# Editing a minibinder against a Planctomycetota response regulatory domain-containing protein

The target was a response regulatory domain-containing protein from Planctomycetota.

Target sequence: MSNTPSESPGKVVFLSGDLMFASRVESAAKRSGLTFQLTGALPDASDASWVIVDLSMFSHLVDELPEHCQQNCPQATIIAYGAHVKTEQLRQARAAGIEHVLTKGQFDQQLPTLF

Starting binder: QETYLERLIRLFNEVFGGLGPEQSYEILRHQYREYREPFRGGLLTPEEAEFFRFFRRQYREMEAERAQ

Predicted starting complex, target first:
């Protein structure tokens, strides 16, 4: 199998409206050489290597997200996070097949070394 | 070099530039509710507080439009 070097360094696609926190996620991505996109829509970037959804604002996209990413950015790791008290949102994300479902605190704790 | 406030305004435009008015309003309302108590309690840095005042203005403008 031929592995052509990527002309794109990979991208973190972040689905959130929490702009202060998004600034920190952007900094973490860029420290690791990744580009960053903040959006409220299902990702269409084929070079996405991380797709992260903030369940507090975008839980309504969760059921579609895994199949969408399989079709459009199949290399992407999908992470969903939400408030620890919003157990139904966390359960919904797991039931949709999202492999990495975290509380916001857990995601924040992992962020410095995540990428 | 981009300042912290410039970065936050850029990120605001990046996410909200692709949203319809109803989604924009819901997200602004959520962010206002998330940060209003830290703002009132003095827990935000000066730059964060300045950004909070910026998005509060955006939220209130949309709220006023919807009241019509």

All structures and binding effects described here were computed, and none were measured.

## 1. Leu44Phe

Leu44, in a binder loop, had no steady contact with the target. With phenylalanine there, predicted binding was improved. The ring packed against target Met20, and binder Tyr35 gained hydrogen bonds to the backbone of target Leu19 and Met20. The larger side chain probably reached a hydrophobic surface that leucine could not. This variant became the working design.

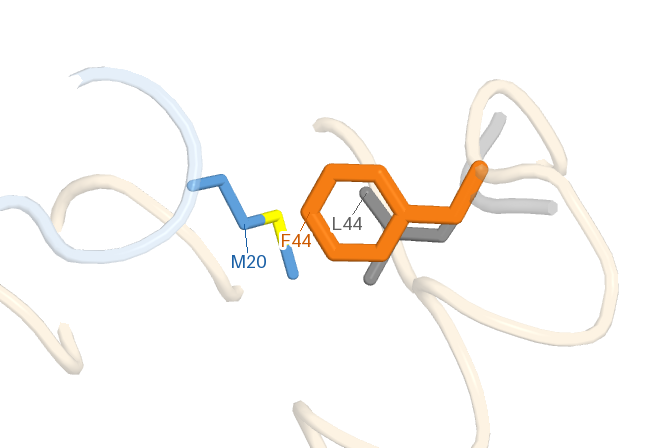
Leu44Phe beside target Met20, with the old side chain gray, the new one orange and target residues blue. Here and below, any dashes link polar atoms that lie close in one sampled model; the description keeps to bonds found in a majority of the models.

## 2. Phe51Val

In binder helix 3, Phe51 rested on target Leu19 and Met20. Valine came out far behind in the prediction. It only grazed Met20, so it was probably too short to cover this hydrophobic patch.

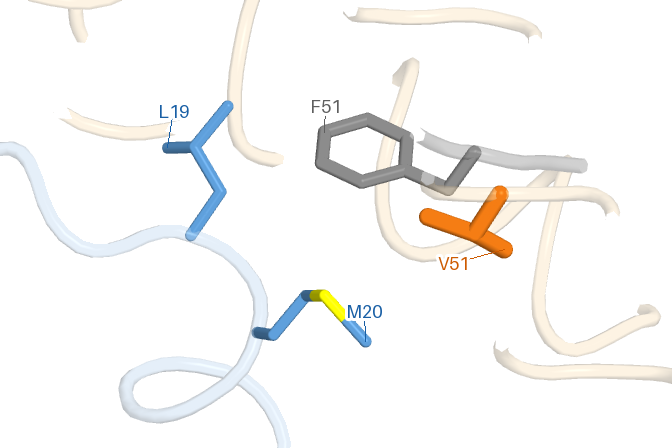
Phe51Val with target Leu19 and Met20.

## 3. Arg7Glu, Leu8Trp, Leu19Ile, Tyr35Ile

In binder helix 1, Arg7 hydrogen-bonded to target Ser23 and Ser27, and Leu8 touched target Leu19 and Met20. The binder's own Leu19, in a loop, met target Gly40, while Tyr35 in helix 2 bonded to target Asp18 and the neighboring backbone.

The predicted effect was strongly negative, and no reliable binding position emerged. Losing the hydrogen-bonding groups of arginine and tyrosine may have contributed.

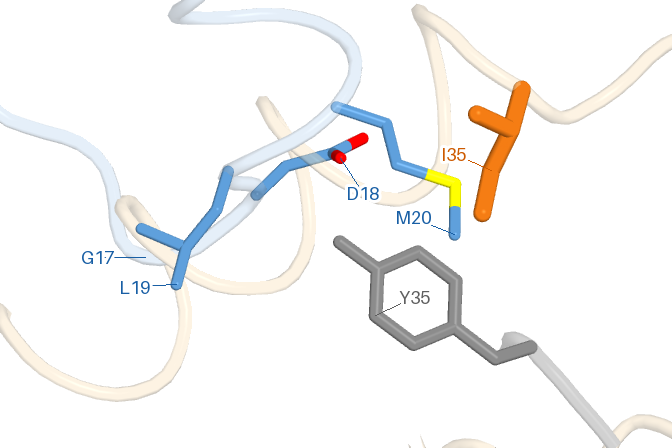
Tyr35Ile, overlaid on the earlier pose, with target Asp18, Leu19 and Met20.

## 4. Arg10Glu, Glu14Tyr, Val15Ala, Phe51Asn

Along binder helix 1, Arg10 formed a salt bridge with target Glu26, Glu14 bonded to the backbone of target Leu38, and Val15 touched Leu38 and Thr39. Binder Phe51 covered target Leu19 and Met20.

Predicted binding was greatly reduced, with the placement left uncertain. Charge reversal near Glu26 and lost hydrophobic bulk were both plausible causes.

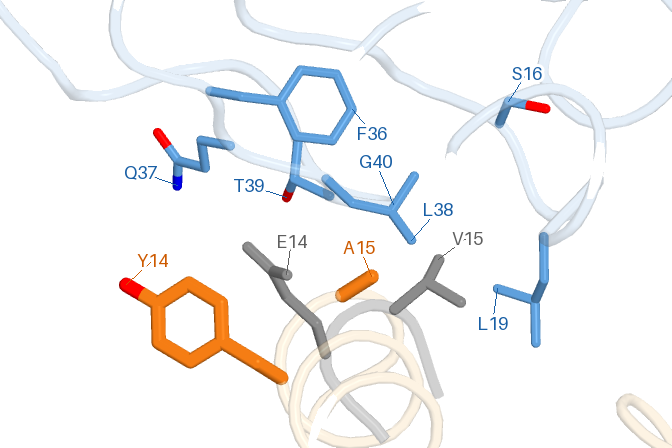
Val15Ala and Glu14Tyr near target Leu38 and Thr39.

## 5. Arg7Met, Leu8Arg, Leu11Phe, Phe51Met

Binder Arg7 bonded to target Ser23 and Ser27, and binder Leu8 and Phe51 shared target Leu19 and Met20. Leu11, in helix 1, lay against target Ala22, Ser23 and Leu38.

This variant fell far behind in the prediction. Met51 kept its partners, but Met7 and Arg8 had none, and Phe11 retained only Leu38. Helix 1 seemed to have lost its seating.

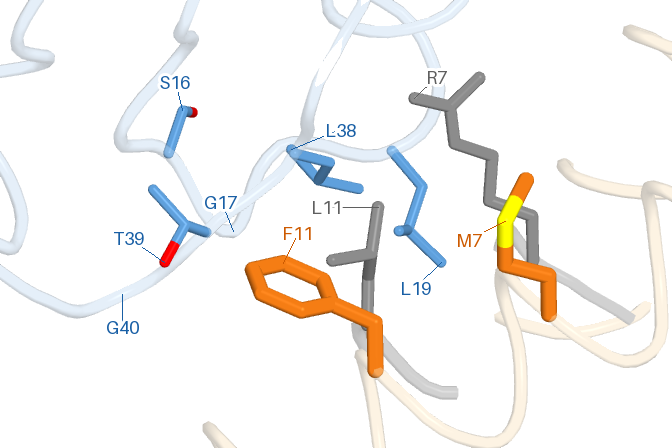
Leu11Phe and Arg7Met, with the old binder overlaid on the new pose, near target Leu19 and Leu38.

## 6. Glu14Ala

Binder Glu14 touched target Leu38 and hydrogen-bonded to its backbone. Predicted binding was essentially unchanged with alanine. It hardly reached Leu38, suggesting that the hydrogen bond added little. The edit was not kept.

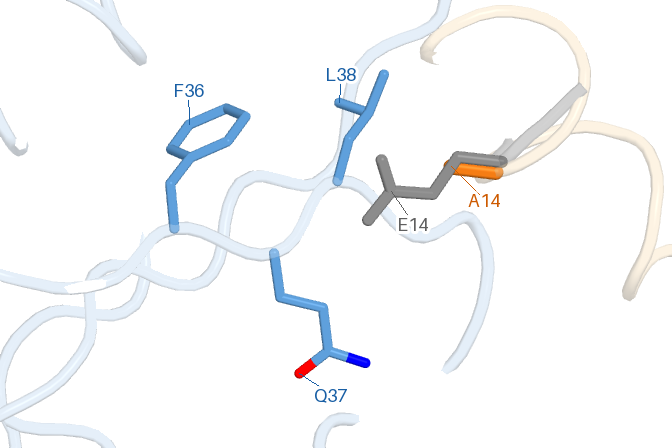
Glu14Ala beside target Phe36, Gln37 and Leu38.

## 7. Ile27Phe

Ile27, in binder helix 2, packed against target Met57 and Phe58. The predicted effect of phenylalanine was sharply negative. The ring met target Gly17, Leu19 and Met57 but left Phe58, while binder Leu8 and Leu19 each lost a contact. Its bulk may have displaced neighboring packing.

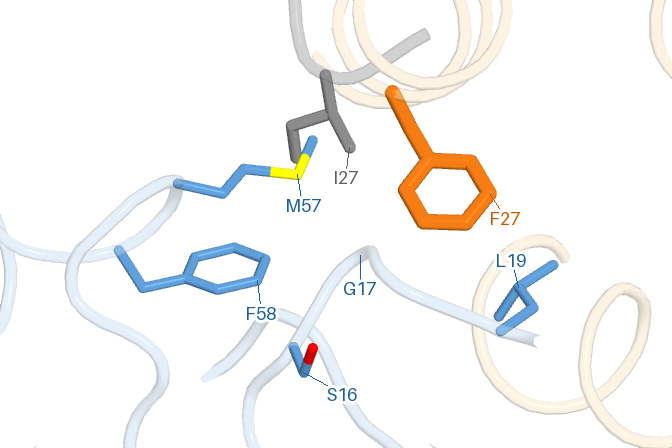
Ile27Phe among target Gly17, Leu19, Met57 and Phe58.

## 8. Tyr4Val, Arg10Lys, Glu14Gln, Phe51Tyr

In binder helix 1, Tyr4 brushed target Met20 and Ser23, Arg10 paired with target Glu26, and Glu14 met target Leu38. Binder Phe51 lay on target Leu19 and Met20.

The prediction put this variant far behind. Tyr51 preserved its packing, but Val4 and Lys10 had no steady partners, Gln14 made only glancing contact, and binder Leu8 came off its patch. Even chemically similar replacements apparently helped unseat helix 1.

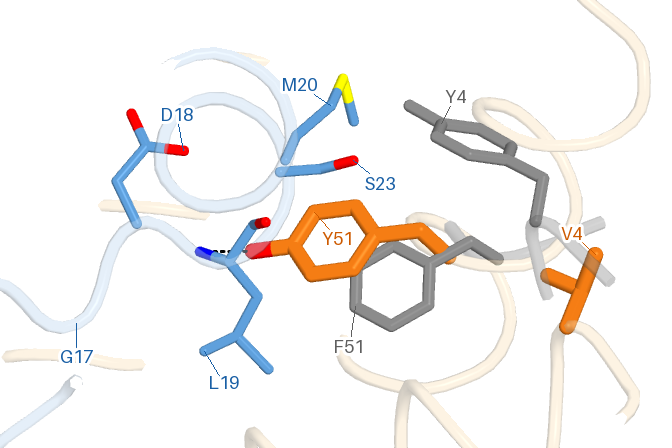
Phe51Tyr and Tyr4Val near target Leu19, Met20 and Ser23.

## 9. Leu11Tyr

Binder Leu11 sat against target Ala22, Ser23 and Leu38. Tyrosine reduced predicted binding. It added packing on target Leu19 and Phe36 and a hydrogen bond to Glu26, but binder Arg10 lost its salt bridge to Glu26 and binder Arg7 its bond to target Ser27. The new contacts probably cost more than they supplied.

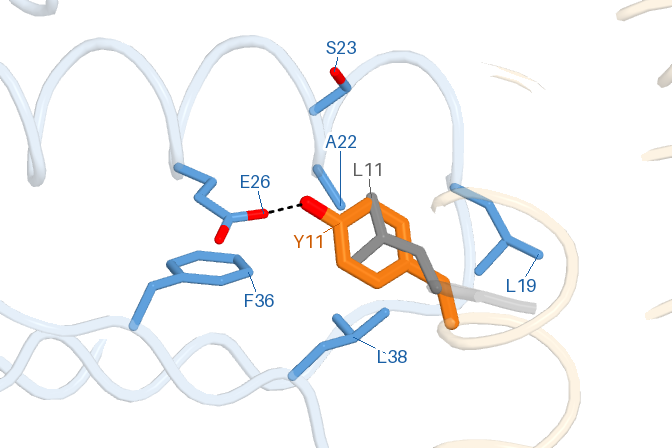
Leu11Tyr with target Ala22, Ser23, Glu26 and Leu38.

## 10. Gln23Gly

Gln23, in binder helix 2, hydrogen-bonded to target His60. Predicted binding was much reduced with glycine. That bond disappeared, as did the one from binder Tyr35 to the backbone of target Met20. Glycine's flexibility may have loosened the helix carrying Tyr35.

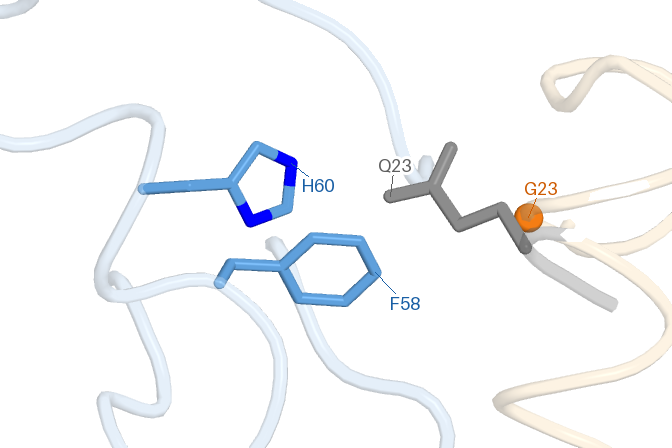
Gln23Gly near target Phe58 and His60.

## 11. Arg7Asp, Leu8Ile, Glu14Tyr, His30Phe

Binder Arg7 engaged target Ser23 and Ser27, Leu8 met target Leu19 and Met20, and Glu14 met target Leu38. His30, in binder helix 2, bonded to target Ser56 and touched Met57.

The variant came out far behind in the prediction, without a dependable pose. No single cause was isolated, though aspartate was probably ill suited to replace arginine's long reach and hydrogen-bond donors.

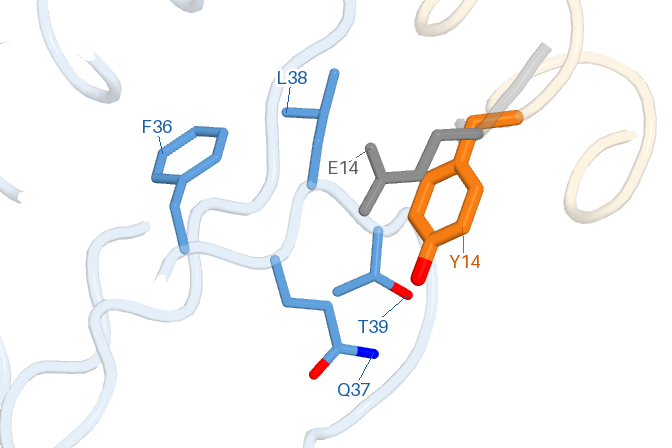
Glu14Tyr, overlaid on the earlier pose, beside target Gln37 and Leu38.

## 12. Arg56Glu

Arg56, in binder helix 3, had no steady target partner. The predicted effect of reversing its charge was positive. Glutamate had no partner either, so contacts did not explain the gain, which might have reflected overall charge or helix stability. The edit joined Leu44Phe in the working design.

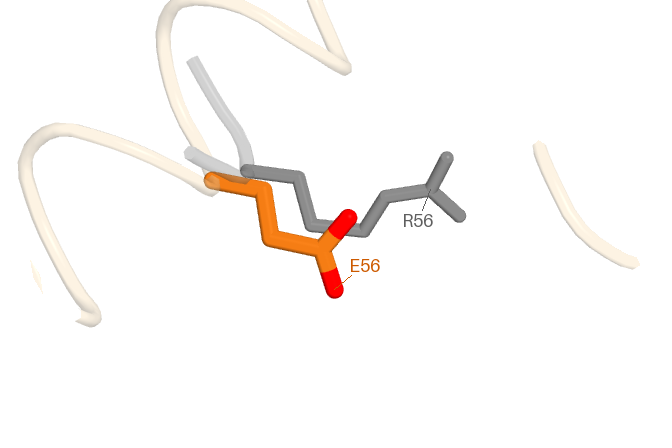
Arg56Glu, with no target residue close enough to draw.

## 13. Gln23Glu

Binder Gln23 still hydrogen-bonded to target His60. Glutamate left predicted binding about level, and was not kept. It too lost the bond, which suggested that glycine's earlier penalty arose mainly from its effect on the helix.

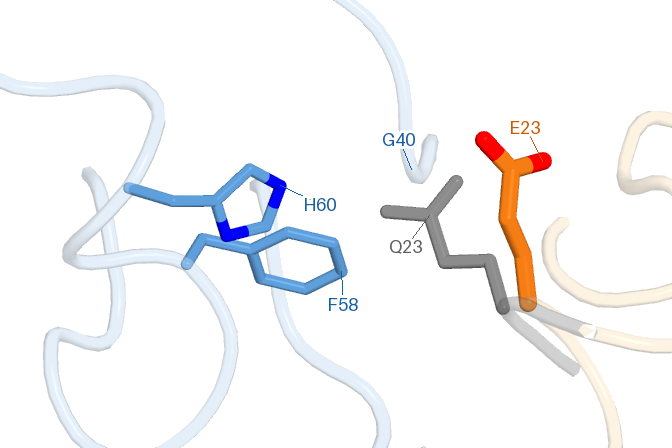
Gln23Glu near target Phe58 and His60.

## 14. Phe12Tyr, Val15Met, Ile27Leu, Tyr35Arg

In binder helix 1, Phe12 touched target Leu19, and Val15 touched target Leu38 and Thr39. In helix 2, Ile27 met target Met57 and Phe58, and Tyr35 bonded to target Asp18 and the Leu19 and Met20 backbone.

Together the edits had a large negative predicted effect. Tyr12 held its contact and Met15 reached further, but Leu27 lost Phe58. Arg35 formed a salt bridge with Asp18, perhaps a poor exchange for tyrosine's backbone bonds and packing.

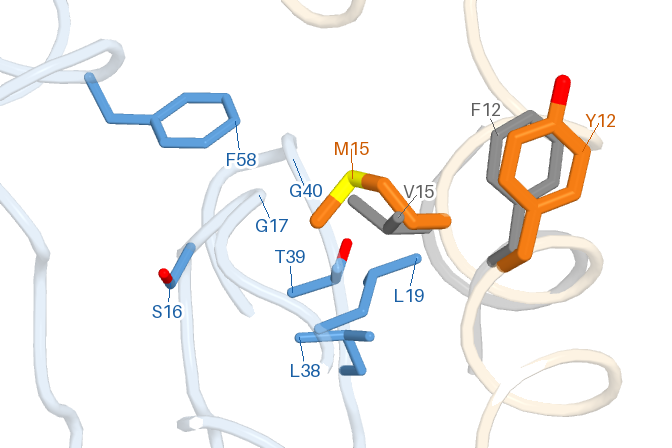
Val15Met and Phe12Tyr near target Leu19, Leu38 and Thr39.

## 15. Leu11Tyr, Phe16Ile, Ile27Phe, His30Ser

Binder Leu11 lay among target Leu19, Ala22, Ser23 and Leu38, while binder Phe16 in helix 1 grazed that Leu19. Binder Ile27 and His30 covered target Ser56 through Phe58.

Predicted binding was reduced. Ile16 and Ser30 had no steady contacts, and both new rings repeated their earlier packing, with binder Arg7 again losing target Ser27. The drop was smaller than for Ile27Phe alone, so the effects apparently did not simply add.

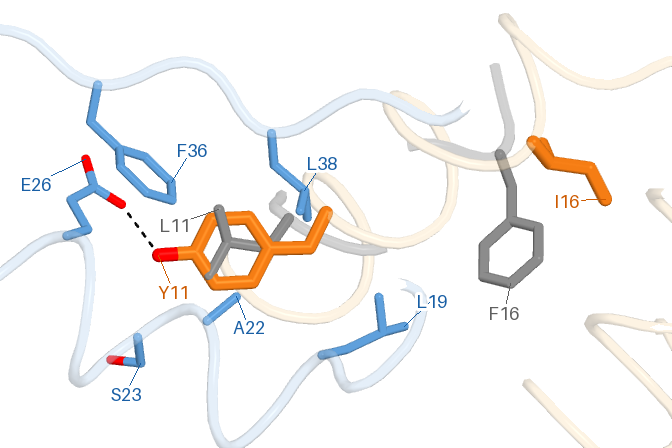
Leu11Tyr and Phe16Ile with target Leu19, Ala22, Glu26 and Leu38.

## 16. Asn13Tyr, Val15Leu, Glu26Arg, Ala49Thr

Binder Val15 packed against target Leu38 and Thr39. Binder Asn13, Glu26 and Ala49, in helices 1, 2 and 3 respectively, had no steady target contacts.

This combination came out ahead in the prediction. Leu15 kept valine's partners, Arg26 just reached target His60, and Tyr13 and Thr49 stayed clear. Leucine may have fitted better or favored the helix, but no edit could be credited alone. All four entered the working design.

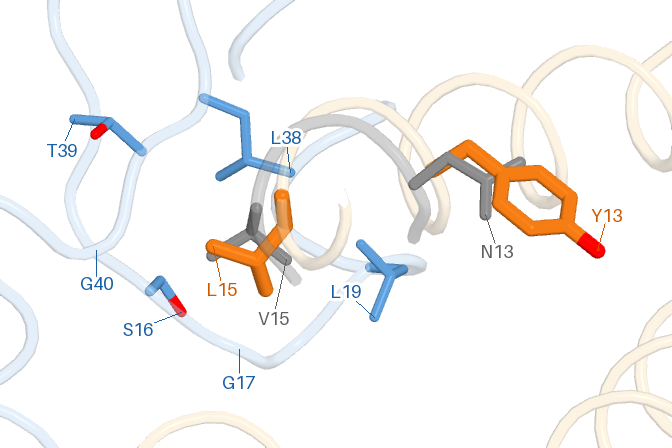
Val15Leu and Asn13Tyr near target Leu38, Thr39 and Gly40.

## 17. Tyr4Phe, Leu15Gln, Leu19Gln, Glu48Asp

Binder Tyr4 skimmed target Met20 and Ser23, and Glu48 in helix 3 touched Met20. Binder Leu15 and Leu19 covered target Leu38 through Gly40.

Predicted binding dropped steeply, and the pose could not be trusted. Polar glutamines may have been unable to replace the leucines' hydrophobic packing.

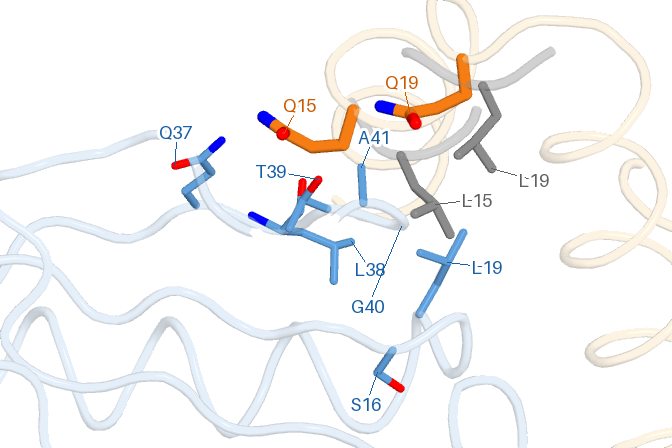
Leu15Gln and Leu19Gln beside target Leu38, Thr39 and Gly40.

## 18. Gln31Glu, Tyr35Phe, Phe44Trp, Phe51Met

In binder helix 2, Gln31 lay against target Gly17 and Asp18, and Tyr35 bonded to Asp18 and the adjoining backbone. Binder Phe44 and Phe51 touched target Met20 and Leu19, respectively.

The predicted effect was heavily negative. Glu31 placed a like charge beside Asp18, Phe35 lacked the hydroxyl needed for hydrogen bonding, and Trp44 and Met51 lost steady contact. Any of these could have contributed.

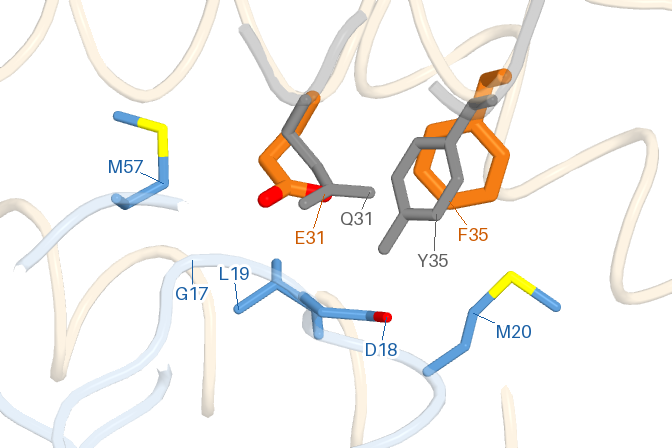
Gln31Glu and Tyr35Phe with target Gly17, Asp18, Leu19 and Met20.

## 19. Leu11Met, Glu14Asp, Ile27Ala, Glu48Leu

Binder Leu11 met target Ala22, Ser23 and Leu38, and binder Glu14 bonded to Leu38. Binder Ile27 touched target Phe58, and Glu48 touched target Met20.

The variant finished behind in the prediction. Met11 extended to target Glu26 and Phe36, Leu48 kept Met20, Asp14 scarcely reached Leu38, and Ala27 traded Phe58 for Met57. Since Glu14 had seemed dispensable, the altered fit at 11 or 27 was a likelier cause.

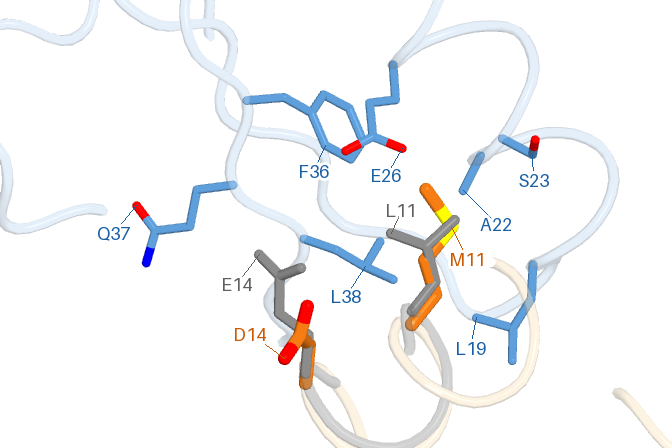
Leu11Met and Glu14Asp near target Ala22, Glu26, Phe36 and Leu38.

## The resulting design and what the target favored

Variant 16 was the best overall, carrying Asn13Tyr, Val15Leu, Glu26Arg, Leu44Phe, Ala49Thr and Arg56Glu. It came out far ahead of the starting binder in the prediction, with a confidently modelled interface.

Final binder: QETYLERLIRLFYELFGGLGPEQSYRILRHQYREYREPFRGGLFTPEETEFFRFFERQYREMEAERAQ

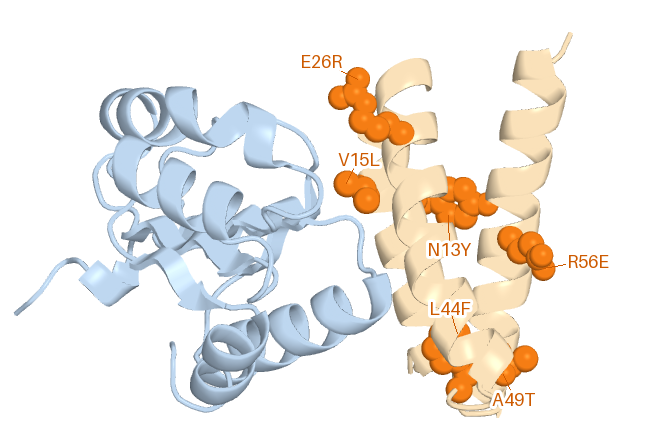
The final complex, with the target pale blue, the binder pale orange and the changed side chains as orange spheres.

The predictions favored hydrophobic cover over target Leu19 and Met20, supplied by binder Leu8, Phe44, Phe51 and Phe55. Around it, they favored aliphatic side chains: binder Leu11 against target Ala22 and Leu38, Leu15 and Leu19 along target Leu38 through Gly40, and Ile27 against target Phe58.

The favored design also kept binder Tyr35 bonded to target Asp18 and the nearby backbone, neutral Gln31 beside Asp18, Arg7 at target Ser23 and Ser27, and Arg10 at target Glu26. These positions changed only in combinations, so their individual importance was less certain. The hydrogen bonds of binder Glu14 and Gln23 appeared expendable.

The predictions argued against shrinking binder Phe51, putting aromatic rings at 11 or 27, and placing glycine at 23. More tentatively, they disfavored acidic side chains facing target Asp18 or Glu26, and polar replacements for the packing leucines.